Client: A loop phenylalanine, flanked by helices rich in nonpolar side chains, marks this site on a DUF1508 domain-containing protein from Actinomycetes. I have a 90-residue minibinder for it.

Target: MFNFKVTPDGQGSYVVSAGTRDILIWEKTAKNRSVSNLMEAFTMQDAYSLAHAASKRQGLFTGSLSDFESQCDMEIVAEDEPDPTNPDR

Starting binder: SNEEDEEEEEIIREIIQRLYRSSLRRIRALIRLFEQGRISREEARRRIRREIREFKRNTKDFAIRYRRLRSLIRFYYLVFELILILLANQ

A model of the two together, with the target as the first chain:
């Protein structure tokens, strides 16, 4: 499961997880749904669209994708990697 | 120097991209075996998880050392995770 750290302009950051439901809804709204197209055509803009869909469904953001892209900074946070900020590793 | 650091980062970026393409090539082959009925969905997912762990193992030090490359590496992690999720039931 991936987390997105989202920082809307003038607000504190929040973390949203894109769950299976978010990913499936997002996939159904994409023009290309195959795993092959994902491997060849996935972009950072697609990652923003997934983060937006998850944020919107979970009530953390209100607005269009265009609003999200223009108003928010977003960082992808991998939850199953050793965290470089964890000093006890 | 900034010029040496930028050249080093570009070399490392190319290494990461080659690792990614190699991992994708192997994952694509596994998906094809699954589509042909030669391995089960769960076997394909298991082998893909192993490929993802290997990619993460090979790139973790780069993600720690090179902040500007961290976003690229995490983007590749996202692609791999999405592949697993979409394969699970799609």
């Amino acid at each position: 499961m991936f987390n997105f750290k989202v920082t809307p302009d003038g607000q504190g950051s929040y973390v949203v997880s894109a769950g299976t439901r978010d990913i499936l809804i997002w996939e159904k709204t994409a023009k290309n749904r195959s795993v092959s197209n994902l491997m060849e055509a996935f972009t950072m803009q697609d990652a923003y669209s997934l983060a937006h869909a998850a944020s919107k469904r979970q009530g953390l953001f209100t607005g269009s994708l265009s609003d999200f892209e223009s108003q928010c900074d977003m960082e992808i946070v991998a939850e199953d990697e050793p965290d470089p900020t964890n000093p006890d590793r | 120097s900034n010029e040496e650091d930028e050249e080093e980062e570009e070399i490392i970026r190319e290494i990461i991209q080659r690792l990614y393409r190699s991992s994708l090539r192997r994952i694509r082959a596994l998906i094809r075996l699954f589509e042909q009925g030669r391995i089960s969905r769960e076997e394909a997912r298991r082998r893909i998880r192993r490929e993802i762990r290997e990619f993460k193992r090979n790139t973790k030090d780069f993600a720690i050392r090179y902040r500007r490359l961290r976003s690229l590496i995490r983007f590749y992690y996202l692609v791999f995770e999405l592949i697993l999720i979409l394969l699970a039931n799609q």

Consultant: That is target Phe42, which the binder's third helix covers while its first helix meets target Met39. All structures and binding effects here are computed, not measured. Each mutant is compared with the reference, meaning the best design so far, and mutations always refer to the binder.

Client: What about p.Arg74Ile + p.Leu78Ile + p.Leu82Arg + p.Ile85Gly? Arg74 pairs with target Glu75 and hydrogen-bonds to the Ile76 backbone. Leu78 and Leu82 both touch Phe42, and Ile85 meets target Ile23.

Consultant: Predicted binding is reduced, with no reliable placement of the binder. A charge in Leu82's oily pocket could be costly, as could a helix-loosening glycine, but their effects cannot be separated.

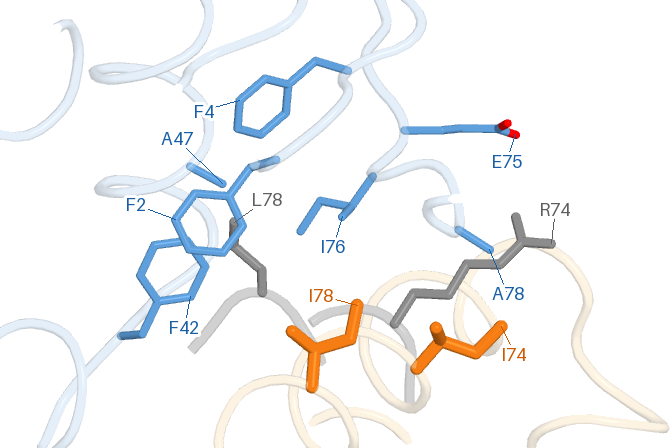
Mutations p.Arg74Ile and p.Leu78Ile near target Phe2, Phe42 and Ile76, with old side chains gray, new ones orange and target residues blue. Here and below, any dashes link polar atoms that lie close in one sampled model; some don't hold up in repeat predictions, and the text doesn't count them.

Client: And p.Ser71Gln + p.Val79Leu? Ser71 has no lasting contact, while Val79 rests on target Phe42.

Consultant: Predicted affinity increases, and this becomes the reference. Gln71 lies against target Glu75 and Ile76, hydrogen-bonding to the latter's backbone, while Leu79 adds target Leu38. Longer reach may help at either position, even though salt bridges to target Glu75 and Asp80 drop away.

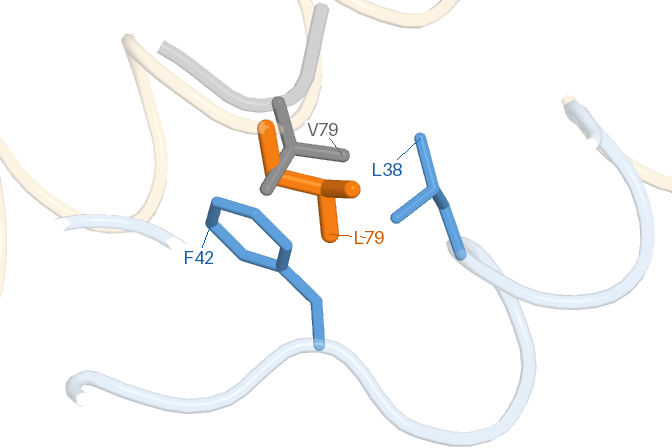
Mutation p.Val79Leu beside target Leu38 and Phe42.

Client: How does p.Leu82Phe fare? Leu82 now sits among target Ile23, Trp26, Phe42 and Leu50.

Consultant: It is predicted to diminish binding, and the binder's position becomes uncertain. The pocket is nonpolar, but a rigid ring is probably the wrong size or shape.

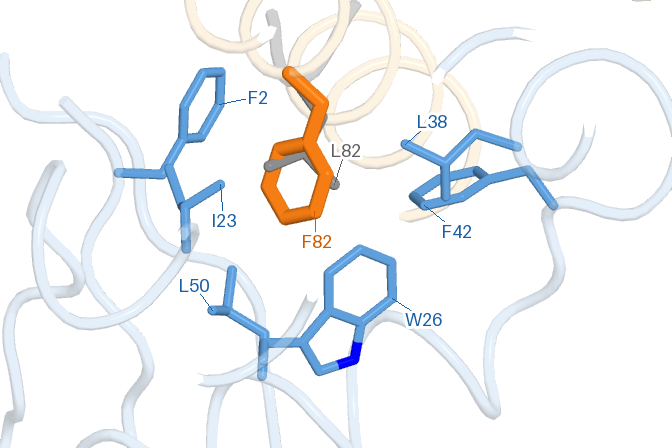
Mutation p.Leu82Phe among target Ile23, Trp26, Phe42 and Leu50.

Client: What of p.Arg74Val + p.Ile83Phe? Arg74 runs along target Ile76, Val77 and Ala78, and Ile83 touches target Val35 and Met39.

Consultant: Predicted affinity decreases sharply, leaving no trustworthy complex. Phenylalanine may crowd the target helix, and valine is a poor helix former, so either could contribute.

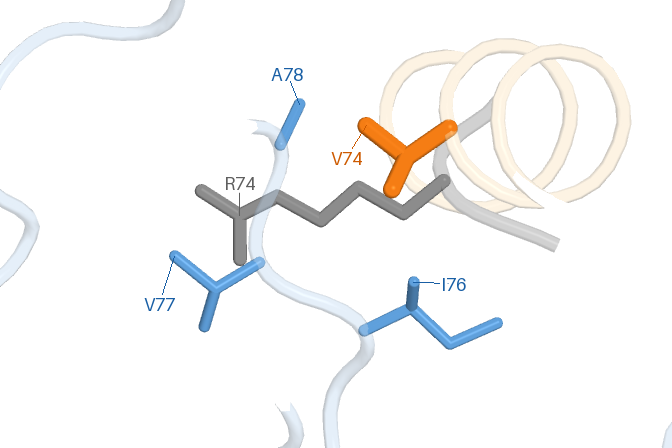
Mutation p.Arg74Val beside target Ile76, Val77 and Ala78.

Client: Consider p.Leu24Val + p.Leu78Tyr. Binder Leu24 meets target Met39, and Leu78 nestles among target Phe2, Phe4, Phe42 and Ala47.

Consultant: Predicted binding is greatly reduced, and no convincing arrangement emerges. Tyrosine plausibly overfills that aromatic pocket, though the shorter valine could also matter.

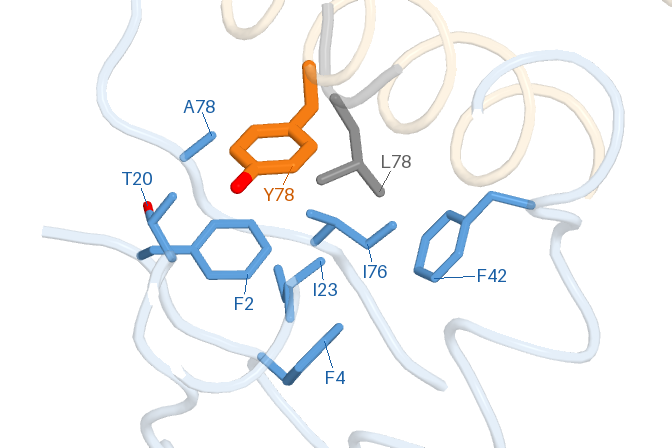
Mutation p.Leu78Tyr near target Phe2, Phe4 and Phe42.

Client: What does p.Leu79Met do? Leu79 spans target Leu38 and Phe42.

Consultant: Predicted affinity decreases. Met79 keeps Phe42 but loses Leu38, which binder Leu86 picks up. Leucine's forked end seems to fill this space better than a flexible, unbranched chain.

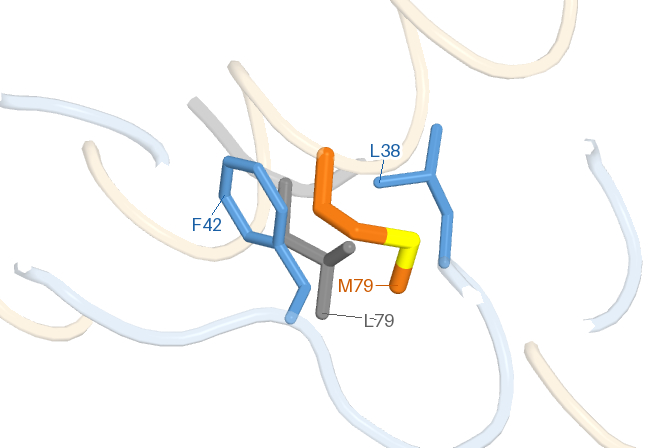
Mutation p.Leu79Met beside target Leu38 and Phe42.

Client: And p.Arg74Gln? Arg74 has its hydrogen bond to the target Ile76 backbone and lies along Val77 and Ala78.

Consultant: Predicted binding is essentially unchanged, so the reference stays. Gln74 still touches target Ile76 and Ala78 but lacks the hydrogen bond, suggesting that neither this bond nor the charge is essential.

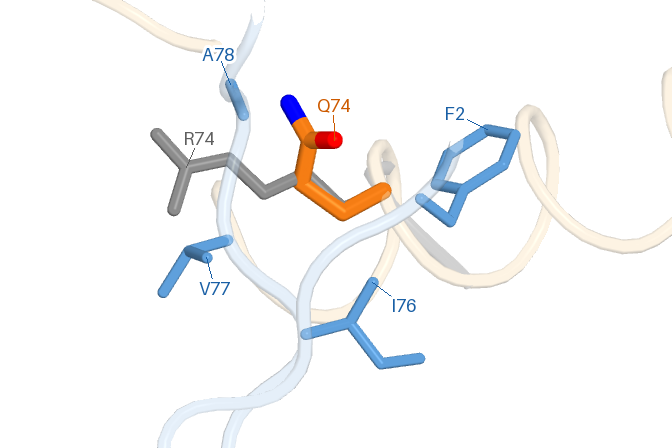
Mutation p.Arg74Gln beside target Ile76, Val77 and Ala78.

Client: What about p.Ile83Trp + p.Leu86Asp? Both original residues touch target Val35, with Ile83 also on Met39 and Leu86 on Glu27.

Consultant: The pair is predicted to diminish binding severely, and no dependable binding mode remains. Tryptophan adds considerable bulk, while aspartate brings negative charge toward Glu27. Either might be responsible.

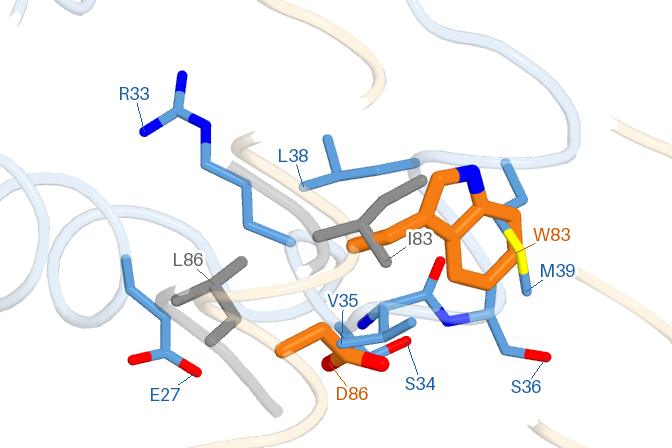
Mutations p.Leu86Asp and p.Ile83Trp, overlaid on the reference pose, near target Glu27, Val35 and Met39.

Client: Then p.Ile83Trp alone, changing just that contact with target Val35 and Met39?

Consultant: Predicted affinity again decreases steeply, without a credible complex. Tryptophan is therefore enough on its own, probably because the helices lie too close to admit it.

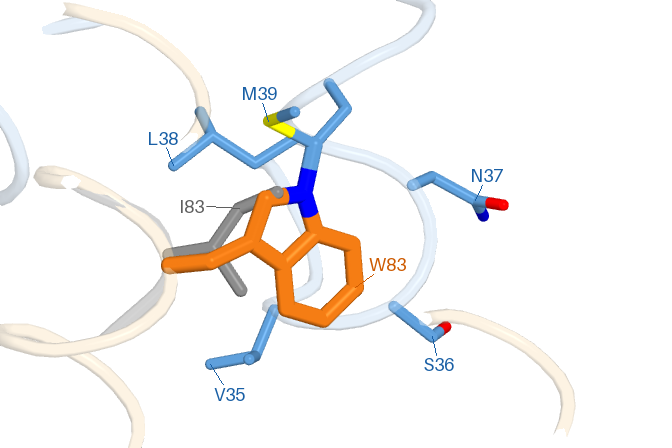
Mutation p.Ile83Trp near target Val35, Leu38 and Met39.

Client: Take p.Leu24Ile + p.Ile31Gly + p.Leu86Ser + p.Leu87Glu. Binder Leu24 and Ile31 touch target Met39, Leu86 meets Glu27 and Val35, and Leu87 only grazes Val35.

Consultant: Predicted binding is much reduced, and the binder finds no clear position. Together these changes likely strip nonpolar cover from Val35 and Met39, but none can be singled out.

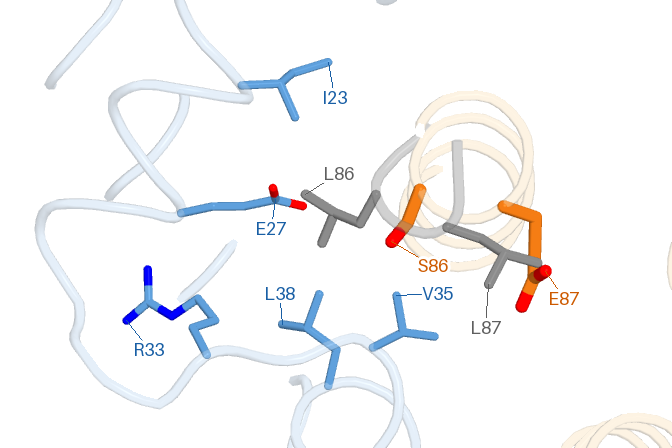
Mutations p.Leu86Ser and p.Leu87Glu near target Glu27, Arg33 and Val35.

Client: How about p.Ile83Leu, where isoleucine lies against target Val35 and Met39?

Consultant: Predicted affinity holds about level, and Ile83 stays. Leucine keeps both contacts, while binder Ile31 gains target Val35. Size appears to matter more here than branching.

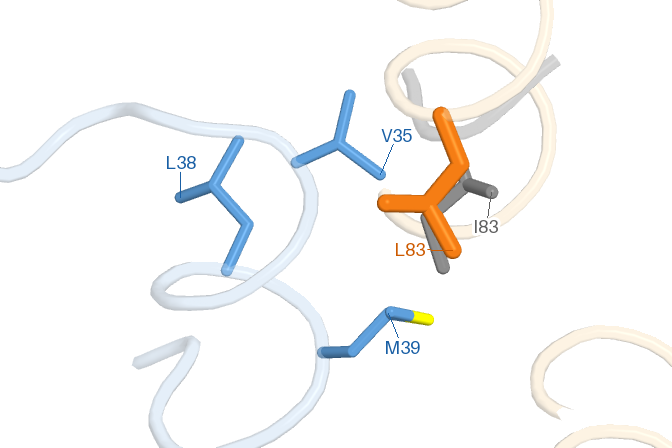
Mutation p.Ile83Leu beside target Val35, Leu38 and Met39.

Client: And p.Ile31Val + p.Leu78Gln? Ile31 touches target Met39, and Leu78 fills the pocket lined by target Phe2, Phe4 and Phe42.

Consultant: Predicted affinity decreases greatly, with the docking left unresolved. Burying a polar amide among phenylalanines is a likely cause, although trimming Ile31 may contribute.

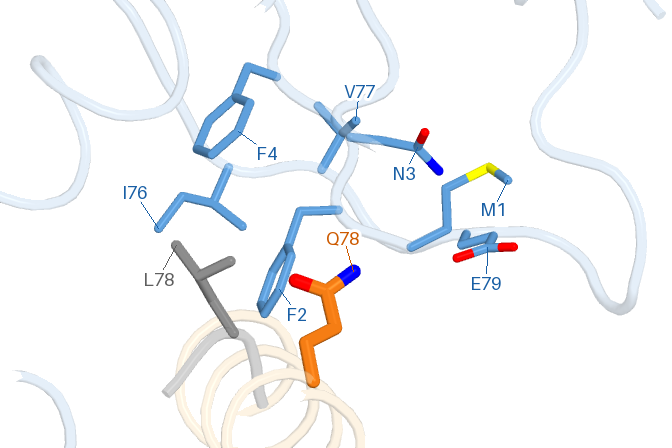
Mutation p.Leu78Gln near target Phe2, Phe4 and Ile76.

Client: What happens with p.Phe75Leu? Phe75 contacts target Phe42, Thr43, Met44 and Ile76.

Consultant: It is predicted to boost binding substantially and becomes the reference. Leu75 touches the same residues, so the contacts alone do not explain the gain. Perhaps the smaller side chain seats more comfortably against the loop.

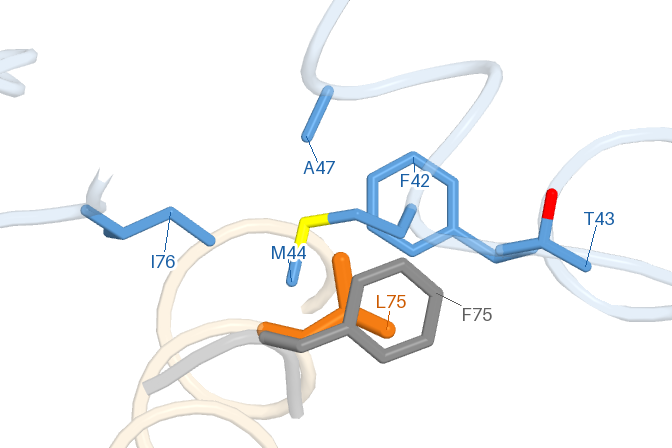
Mutation p.Phe75Leu among target Phe42, Thr43, Met44 and Ile76.

Client: What of p.Lys56Arg? In this reference, Lys56 on the second helix forms a salt bridge with target Asp80.

Consultant: Predicted binding is about unchanged, and lysine stays. Arg56 makes no persistent contact, which suggests that this peripheral bridge contributes little.

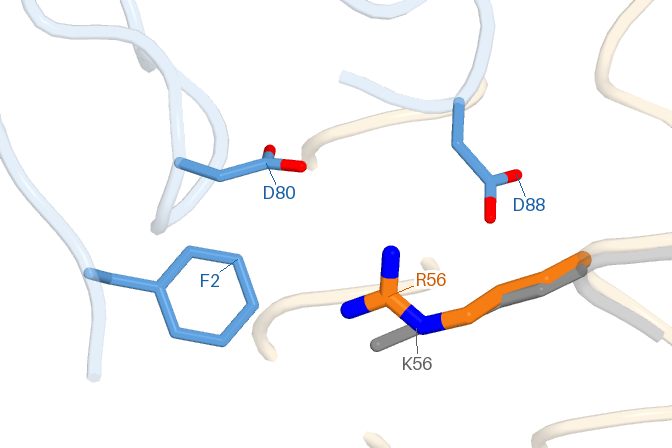
Mutation p.Lys56Arg with target Phe2, Asp80 and Asp88.

Client: Consider p.Glu54Arg + p.Arg74Ala + p.Leu82Ile + p.Asn89His. Glu54 has no steady partner, while Arg74 holds the target Ile76 backbone and now pairs with target Glu81 and Asp83. Leu82 touches target Ile23, Trp26 and Phe42, and Asn89 meets target Leu24.

Consultant: Predicted binding is improved, and all four enter the reference. Ala74 retains only a nonpolar contact with Ile76, Ile82 and His89 keep their predecessors' partners, and Arg54 remains free. Binder Tyr77 regains target Phe2, and Ile85 adds target Thr20. The helix may sit more snugly, but no single mutation can take the credit.

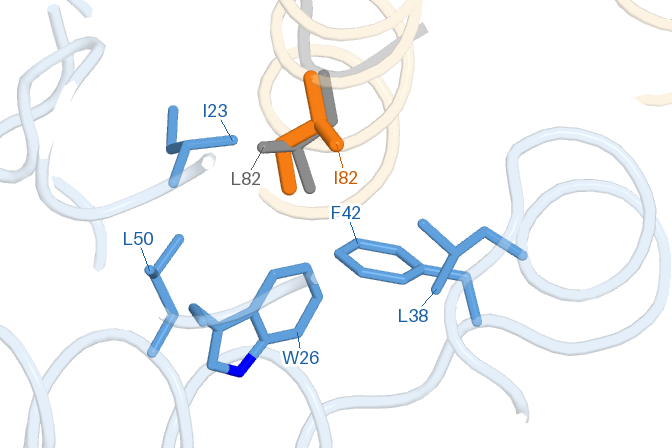
Mutation p.Leu82Ile among target Ile23, Trp26 and Phe42.

Client: And p.Arg28Lys + p.Leu86Pro? Arg28 leans on target Met39, and Leu86 on target Glu27 and Val35.

Consultant: Predicted affinity decreases markedly. Lys28 keeps Met39 and gains a salt bridge to target Glu40, but Pro86 loses Glu27. Binder Ile82, Ile83 and His89 also let go of target Trp26, Val35 and Leu24, respectively. That pattern suggests proline distorts the helix, though it is not tested alone.

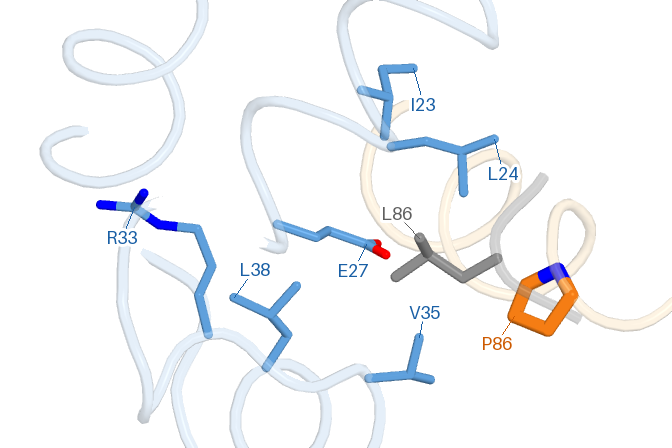
Mutation p.Leu86Pro near target Glu27, Val35 and Leu38.

Client: What does p.Lys56Arg do in this background, where Lys56 has no stable target contact?

Consultant: Predicted binding shows no real change, so lysine remains. Arg56 just brushes target Glu79 and Asp80, probably too loosely to matter.

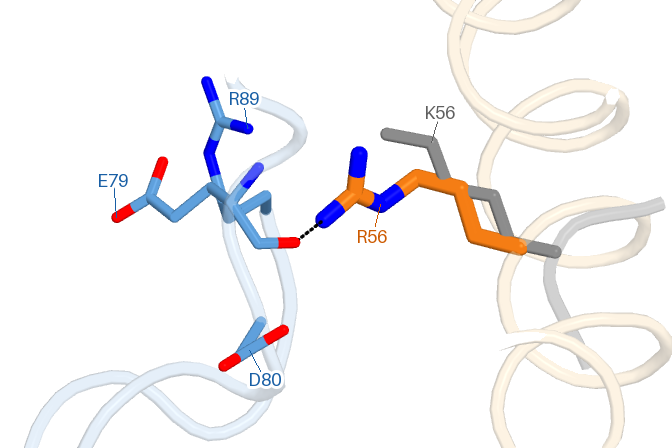
Mutation p.Lys56Arg near target Glu79 and Asp80.

Client: Which design comes out best overall?

Consultant: It carries p.Glu54Arg + p.Ser71Gln + p.Arg74Ala + p.Phe75Leu + p.Val79Leu + p.Leu82Ile + p.Asn89His. Predicted binding is greatly improved over the start, and the interface is modelled with confidence.

Final binder: SNEEDEEEEEIIREIIQRLYRSSLRRIRALIRLFEQGRISREEARRRIRREIRRFKRNTKDFAIRYRRLRQLIALYYLLFEIILILLAHQ

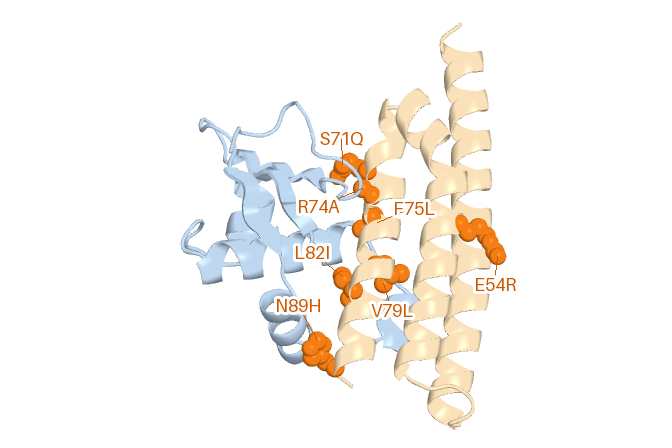
The final complex, with the target pale blue, the binder pale orange and side chains that differ from the start as orange spheres.

Client: So what does this target want from a binder?

Consultant: The predictions favor an unbroken helix presenting medium-sized aliphatic side chains around target Phe42. On the binder, that means leucine at 75 against the loop, at 78 in the phenylalanine pocket and at 79 beside target Leu38. Isoleucine or leucine suits 82, near target Trp26, and 83, near Val35 and Met39. Binder Leu86 extends this surface, the first helix covers Met39, and Gln71 offers a hydrogen bond to the target Ile76 backbone. Salt bridges from 56 and 74 appear dispensable.

The predictions disfavor phenylalanine at 75 or 82, methionine at 79 and tryptophan at 83. On less direct evidence from combined mutations, they also argue against polar or charged residues at 78, 82 and 86, and against glycine or proline within the contacting helices.